Engineer: A phenylalanine lies among the strands of this site on the target, a DUF3224 domain-containing protein from Cellvibrio.

The target sequence is: MRNRIVKWISGILLASCGSVVAAEALPKTGTINLQAINKGTSSTKYNDEYTHGTITGVTFNEQQKGLMHMGKSACSFSVFTHEKVNKSVGFCSYEDKEGDKIFIQYEGTSAAEGEWSGVDEIIGGTGKFKNIRGDGAYSCAGTDKEGEFPCTVKLAYQLP

The starting design, a 71-residue minibinder, is: MEEIRRKLELVVHDDPKAKAFGIFVVEFIEHSTDEQEVKDVLKVFFRYLRKKYRKNPVKVRILDELIKMAQ

Predicted starting complex, target first:
Amino acid sequence: MRNRIVKWISGILLASCGSVVAAEALPKTGTINLQAINKGTSSTKYNDEYTHGTITGVTFNEQQKGLMHMGKSACSFSVFTHEKVNKSVGFCSYEDKEGDKIFIQYEGTSAAEGEWSGVDEIIGGTGKFKNIRGDGAYSCAGTDKEGEFPCTVKLAYQLP
Amino acid sequence: MEEIRRKLELVVHDDPKAKAFGIFVVEFIEHSTDEQEVKDVLKVFFRYLRKKYRKNPVKVRILDELIKMAQ
């Protein structure tokens, strides 16, 4: 009696294992190099020197596959002038196709109209990115249309 | 889709980095189910290229057509 039940349960488990998604064995360290096609989704201008807003976009891994290829970006920003320097600070979420996220804090400056660059800090993640850390850099060029932010993003990461 | 791909090739065929980026954008379009997101991605990408090739009137003309097609 009990051996037949165990065999039947084992048979069901074997049938369902035929569709097991391969576990993604992420290296404990690595780089993620992205092209991001971002667009502003809202903004509030508080004065001539201070704007806060949001951005969404899509990401492409420069290796044409791998982490965050065909992913989504969602960011917030504050841009302001401090001591005659145009500065930005903000946060981004990058979400992959499985719904797993990397969270970024960034800050940067602008030396020319529509051009932003700066540094990123990886401040966490979800799913396979749980407890991810690291840092990186970004560079954005605008387009002829305000609120468009094509960017490059380079991250060096560590997983526990 | 075929017409966008053909015109894009005329713009980027001699710029290996832009051509590689164009391949990613085309792959995205072929797998996306969100028509508004596709239009937004295409317009940002085409305007990026238009700014990049601003001094090339032939490429600018083609890119203006591509931007219209992405409306």

How do they meet?

Analyst: Every structure and outcome here is computed, with nothing measured in a lab. That phenylalanine, target F60, forms a nonpolar patch with I37, V58 and M70, bordered by polar and charged residues. The binder lays helices 2 and 3 across it.

Engineer: On helix 2, binder E27 hydrogen-bonds to target H69 and rests against M70. Does E27→F make a better binder in the predictions?

Analyst: No, a worse one, with no reliable placement on the target. Phenylalanine cannot keep that hydrogen bond and may be too bulky here.

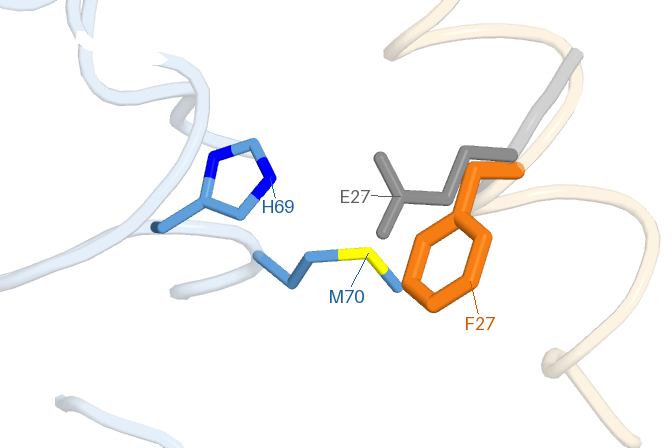
E27→F is shown with the old side chain gray, the new one orange, and target H69 and M70 blue. The close-ups each come from a single predicted structure, whose polar contacts are dashed; the description keeps to bonds found in a majority of the models.

Engineer: Binder F28 covers target V58, F60 and M70. On helix 3, V41 meets target I37 and V58, and K43 grazes target E148. How does predicted affinity change with F28→M + V41→S + K43→Y?

Analyst: It falls, and the new contacts are uncertain. Thinner cover over the nonpolar patch is plausible, but no single mutation can be blamed.

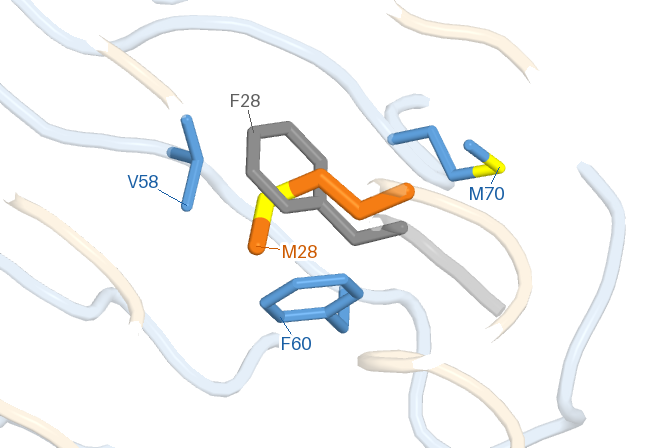
F28→M is shown with target V58, F60 and M70.

Engineer: I'm curious whether E27→H, replacing the glutamate beside target H69 and M70, holds the target more firmly than the running best does.

Analyst: No, less firmly by prediction, and without a dependable pose. Histidine can form hydrogen bonds, so polarity alone seems insufficient.

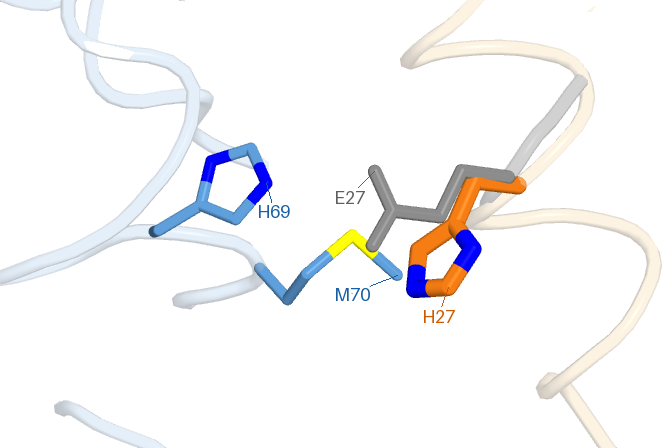
E27→H is shown beside target H69 and M70.

Engineer: Binder V44, on helix 3, sits against target I37 and E148. Does V44→L improve the binder?

Analyst: No, it is predicted to be worse, and its placement is unresolved. Leucine is also nonpolar but branches farther from the backbone, so shape may matter.

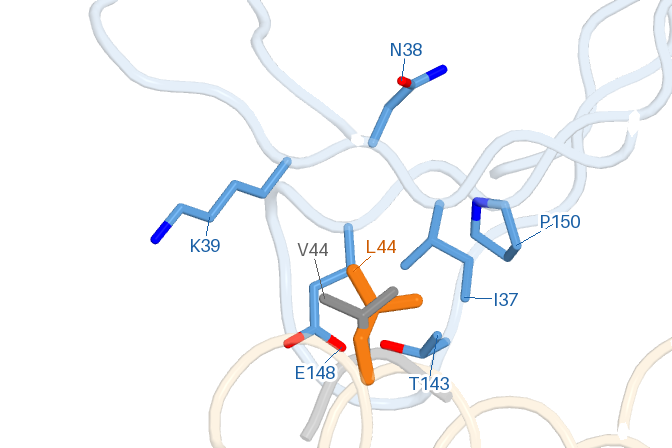
V44→L is shown among target residues including I37, K39 and E148.

Engineer: What happens to predicted affinity with E27→A, which trims away the group reaching target H69 and M70?

Analyst: It falls, leaving no trustworthy contacts. Since large, polar and small replacements all lose, glutamate's charge or reach probably helps.

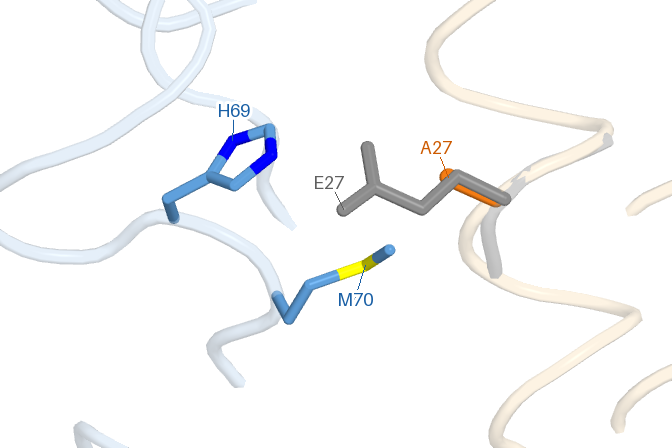
E27→A is laid onto the earlier design's pose, beside target H69 and M70.

Engineer: Binder F21, on helix 2, touches target Q35, I37 and F60. Binder F28 covers the nonpolar patch, and K51, on helix 3, meets target T143. Does F21→I + F28→I + K51→R grip more firmly?

Analyst: No, the predicted grip is looser. With the pose uncertain, the contacts cannot say which mutation matters. The start remains the running best.

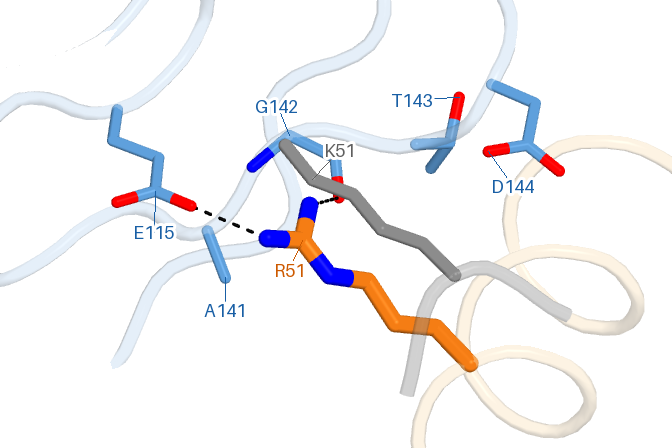
K51→R is shown with target E115 and A141 through D144.

Engineer: Does F21→L alone, replacing that ring against target Q35, I37 and F60, make a better binder?

Analyst: Yes, a far better one by prediction, and it becomes the running best. L21 keeps target Q35 and F60 but leaves I37, while binder V25 now reaches F60. The smaller side chain may let helix 2 settle more snugly.

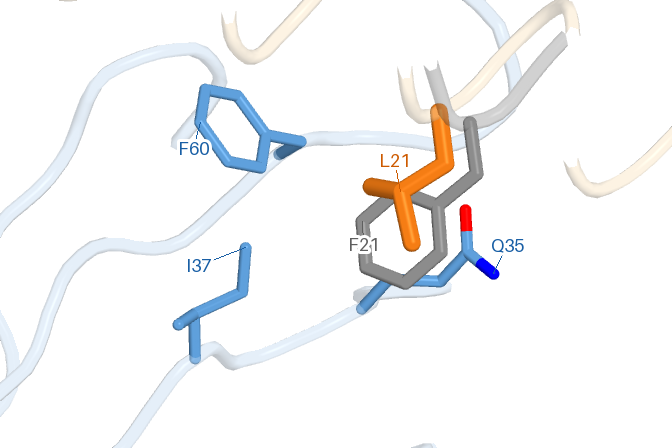
F21→L is shown with target Q35, I37 and F60.

Engineer: Binder I23, on helix 2, has no lasting contact with the target. How does predicted affinity respond to I23→G?

Analyst: It holds steady, so the running best stays. Glycine makes no consistent contact either. Elsewhere, binder Y48 picks up target A141, without evident benefit.

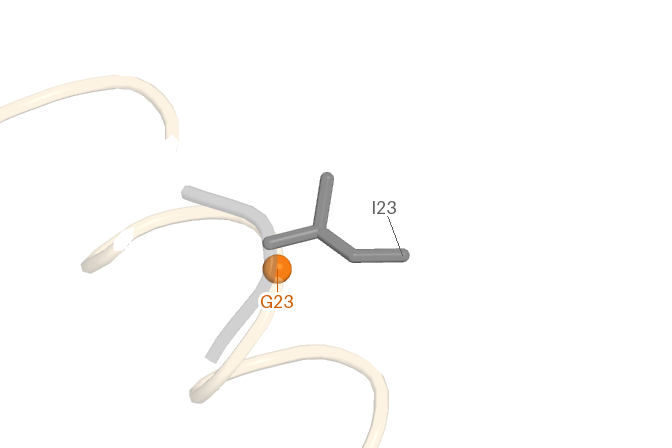
I23→G is shown with no target residue near enough to draw.

Engineer: Binder K43 only brushes target E148. I wonder whether K43→I leaves the target more firmly bound.

Analyst: No, less firmly in the prediction. Isoleucine brushes E148 too, so the contacts don't explain it. Losing a positive charge near that acid is one possibility.

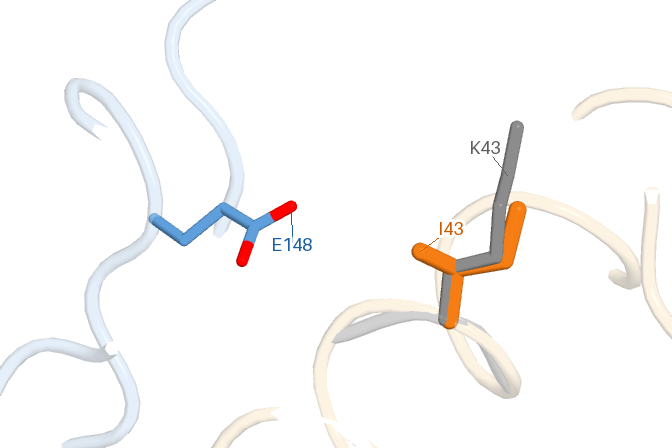
K43→I is shown beside target E148.

Engineer: Binder F24, on helix 2, lies against target F60, E62, Q64 and H69, and binder F28 against V58, F60 and M70. On helix 3, R47 forms a salt bridge with target E148 and touches T143 and the like-charged K145. Is F24→Y + F28→I + R47→Y a better binder?

Analyst: No, it is predicted to be far worse, with no settled pose. Losing the salt bridge or altering the packing around F60 could each contribute.

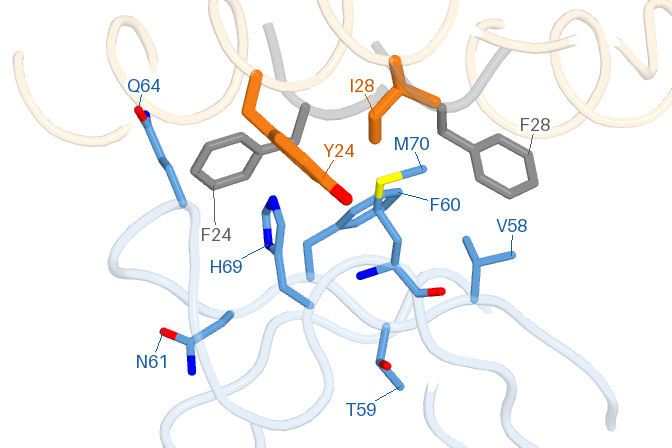
F24→Y + F28→I is shown with target residues including V58, F60, H69 and M70.

Engineer: Describe the change in predicted affinity from V41→S, where the binder's valine meets target I37 and V58.

Analyst: It falls steeply, and the complex becomes uncertain. Serine probably leaves those nonpolar side chains poorly covered, and they offer its hydroxyl no partner.

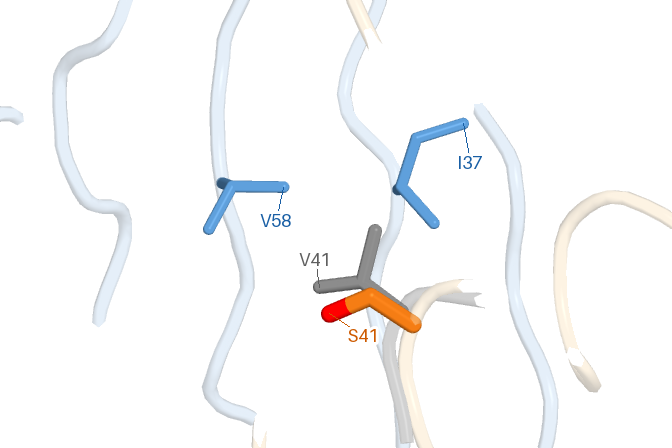
V41→S is shown with target I37 and V58.

Engineer: Does V44→S, at the valine touching target I37 and E148, hold on more firmly than the running best?

Analyst: No, far less firmly as modelled, with no clear placement. A small side chain is apparently not enough, and this spot likely needs nonpolar surface against I37.

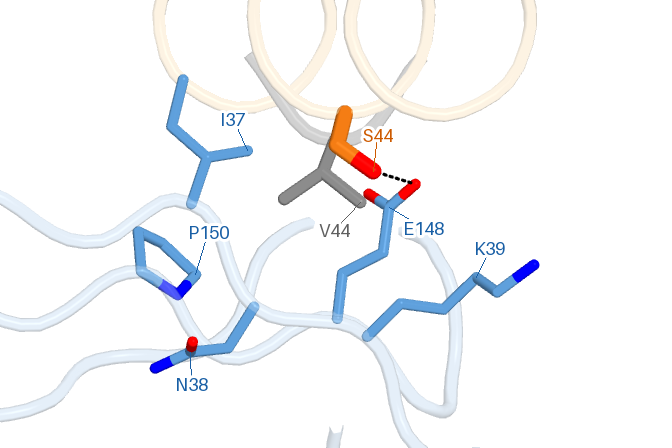
V44→S is shown with target residues including I37, E148 and P150.

Engineer: Binder V25 touches target F60. On helix 3, D40 forms a salt bridge with target K39, and Y48 leans on target P150. Does V25→L + D40→N + Y48→E improve things?

Analyst: No, predicted binding is far worse, and the new contacts are unreadable. Crowding, a lost charge pair and lost ring packing are all candidates that this variant cannot separate.

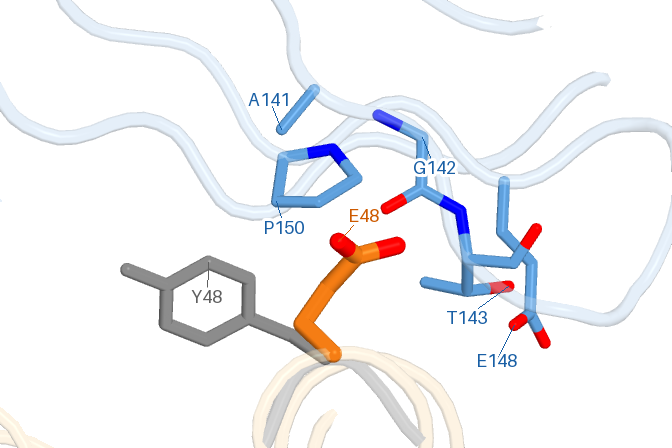
Y48→E is laid onto the earlier design's pose, near target residues including A141, E148 and P150.

Engineer: Binder E37, on helix 3, forms a salt bridge with target K72, while binder I23 has no regular partner and K43 skims target E148. What does I23→G + E37→L + K43→I do to predicted affinity?

Analyst: It rises, and all three mutations enter the running best. L37 trades the salt bridge for contact with target V58, while G23 and I43 add no contacts. Alone, I23→G is neutral and K43→I unfavorable, so leucine extending the nonpolar contact is a reasonable guess, though no variant isolates it.

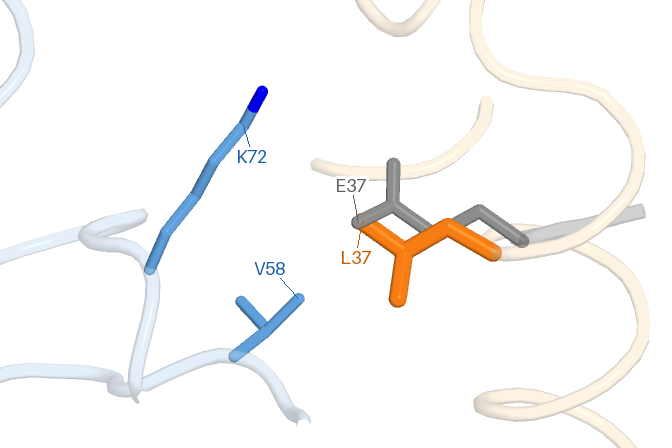
E37→L is shown with target V58 and K72.

Engineer: Binder F24 meets target F60 and nearby loop residues. On helix 3, F45 touches target I37 and R47 pairs with target E148. I'm curious whether F24→Y + F45→W + R47→L binds more firmly.

Analyst: No, far less firmly by prediction, with no credible pose. Both variants containing Y24 also remove R47, so those effects stay entangled, and tryptophan's bulk may add trouble.

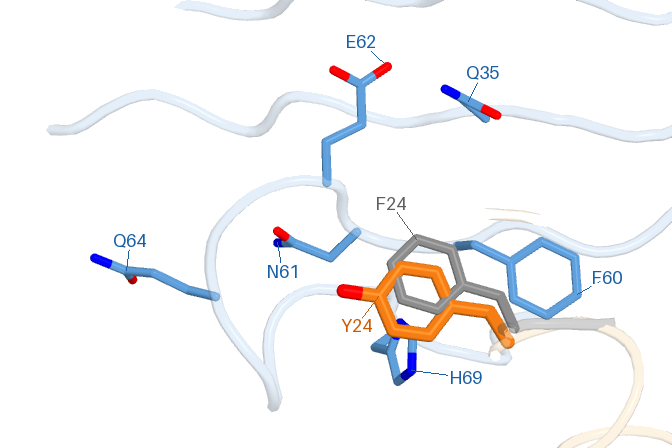
F24→Y is shown with target residues including F60, E62, Q64 and H69.

Engineer: Does V44→H, again replacing the valine against target I37 and E148, make a better binder?

Analyst: No, a far worse one is predicted, and its position on the target is unclear. A polar ring probably suits neither the space nor the nonpolar I37.

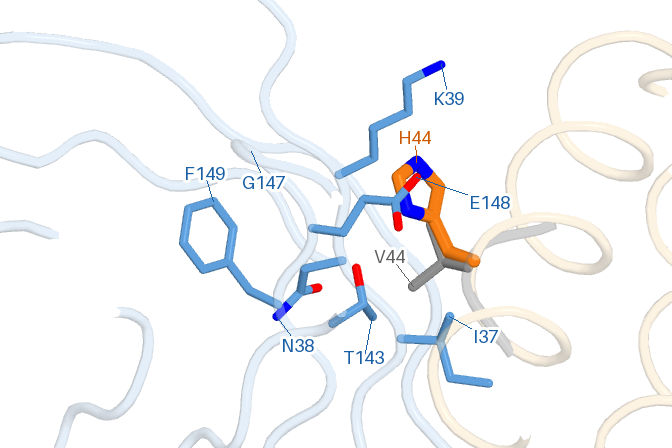
V44→H is laid onto the earlier design's pose, near target residues including I37, K39 and E148.

Engineer: Binder L21 rests on target Q35 and F60. Which way does predicted affinity move with L21→K?

Analyst: It falls. Lysine still touches Q35 and adds a hydrogen bond to it, but loses F60. The new bond apparently cannot repay the lost nonpolar packing.

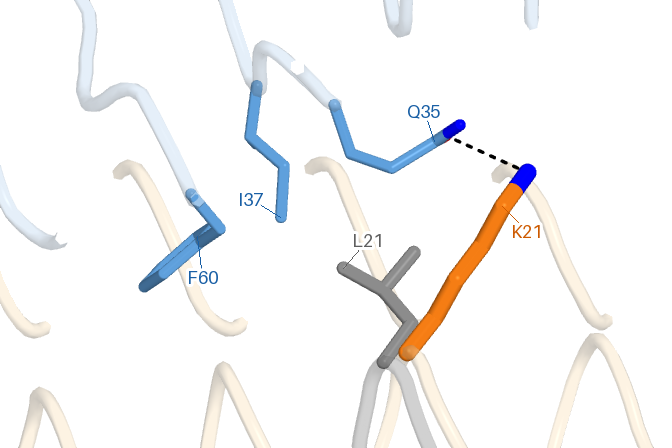
L21→K is shown with target Q35, I37 and F60.

Engineer: F24→D puts a short acid in place of the binder's ring against target F60, E62, Q64 and H69. Is the target held more firmly?

Analyst: Yes, more firmly in the prediction, making this the running best. D24 still touches F60, Q64 and H69 and hydrogen-bonds to Q64. Binder A20 now meets Q64 too, with a backbone hydrogen bond. Binder E27 loses its bond to H69, and the charge of binder R47 no longer sits close to that of target K145. A small polar group may suit this loop better than a ring does.

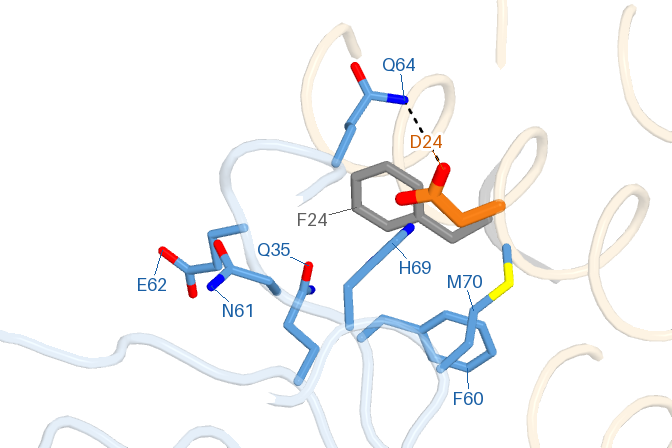
F24→D is shown with target residues including F60, Q64 and H69.

Engineer: Does V44→I, at the valine contacting target I37 and E148, make this a better binder?

Analyst: No, predicted binding is about the same, so valine stays. Isoleucine keeps those contacts and adds target K39, while binder R47 again nears the like charge of target K145. Unlike leucine, serine and histidine, it shares valine's nonpolar branch next to the backbone, which may be what fits.

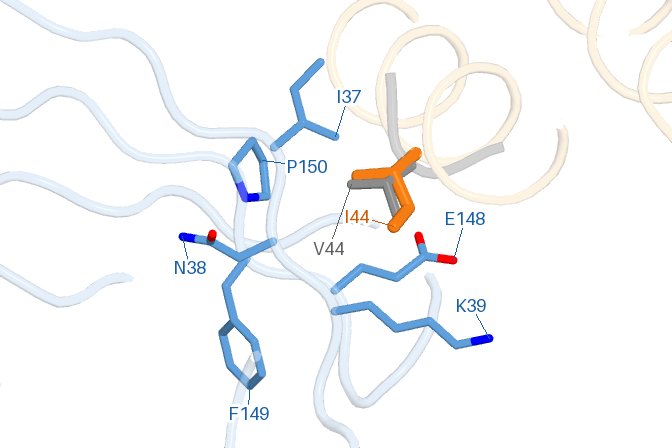
V44→I is shown with target residues including I37, K39 and E148.

Engineer: Which design is best overall?

Analyst: The one carrying F21→L + I23→G + F24→D + E37→L + K43→I. It is predicted to bind far better than the start, with a confidently modelled interface.

Its sequence is: MEEIRRKLELVVHDDPKAKALGGDVVEFIEHSTDEQLVKDVLIVFFRYLRKKYRKNPVKVRILDELIKMAQ

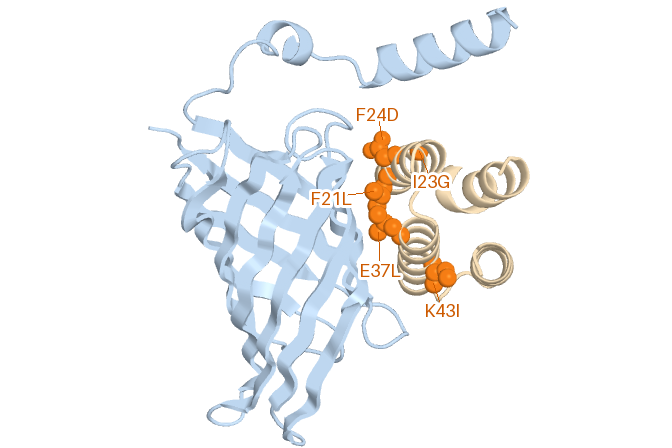
The final complex is shown with the target pale blue, the binder pale orange, and side chains that differ from the start as orange spheres.

Engineer: What does this target want from a binder?

Analyst: The predictions favor closely fitted nonpolar cover over target I37, V58, F60 and M70. That means leucine at binder position 21 over phenylalanine or lysine, valine at 41, and valine or isoleucine at 44. Binder V25, F28, L37 and F45 complete the cover, though none is varied alone.

Around the edge, they favor polar partners: aspartate at binder position 24 for target Q64, and glutamate at 27, although that preference is seen only while F24 is present. The best design also pairs binder K17, D40, R47 and R50 with target E62, K39, E148 and D144 respectively, with each pair's worth unknown.

The predictions argue against serine at 41 or 44, leucine or histidine at 44, and giving up position 21's contact with target F60 for a hydrogen bond.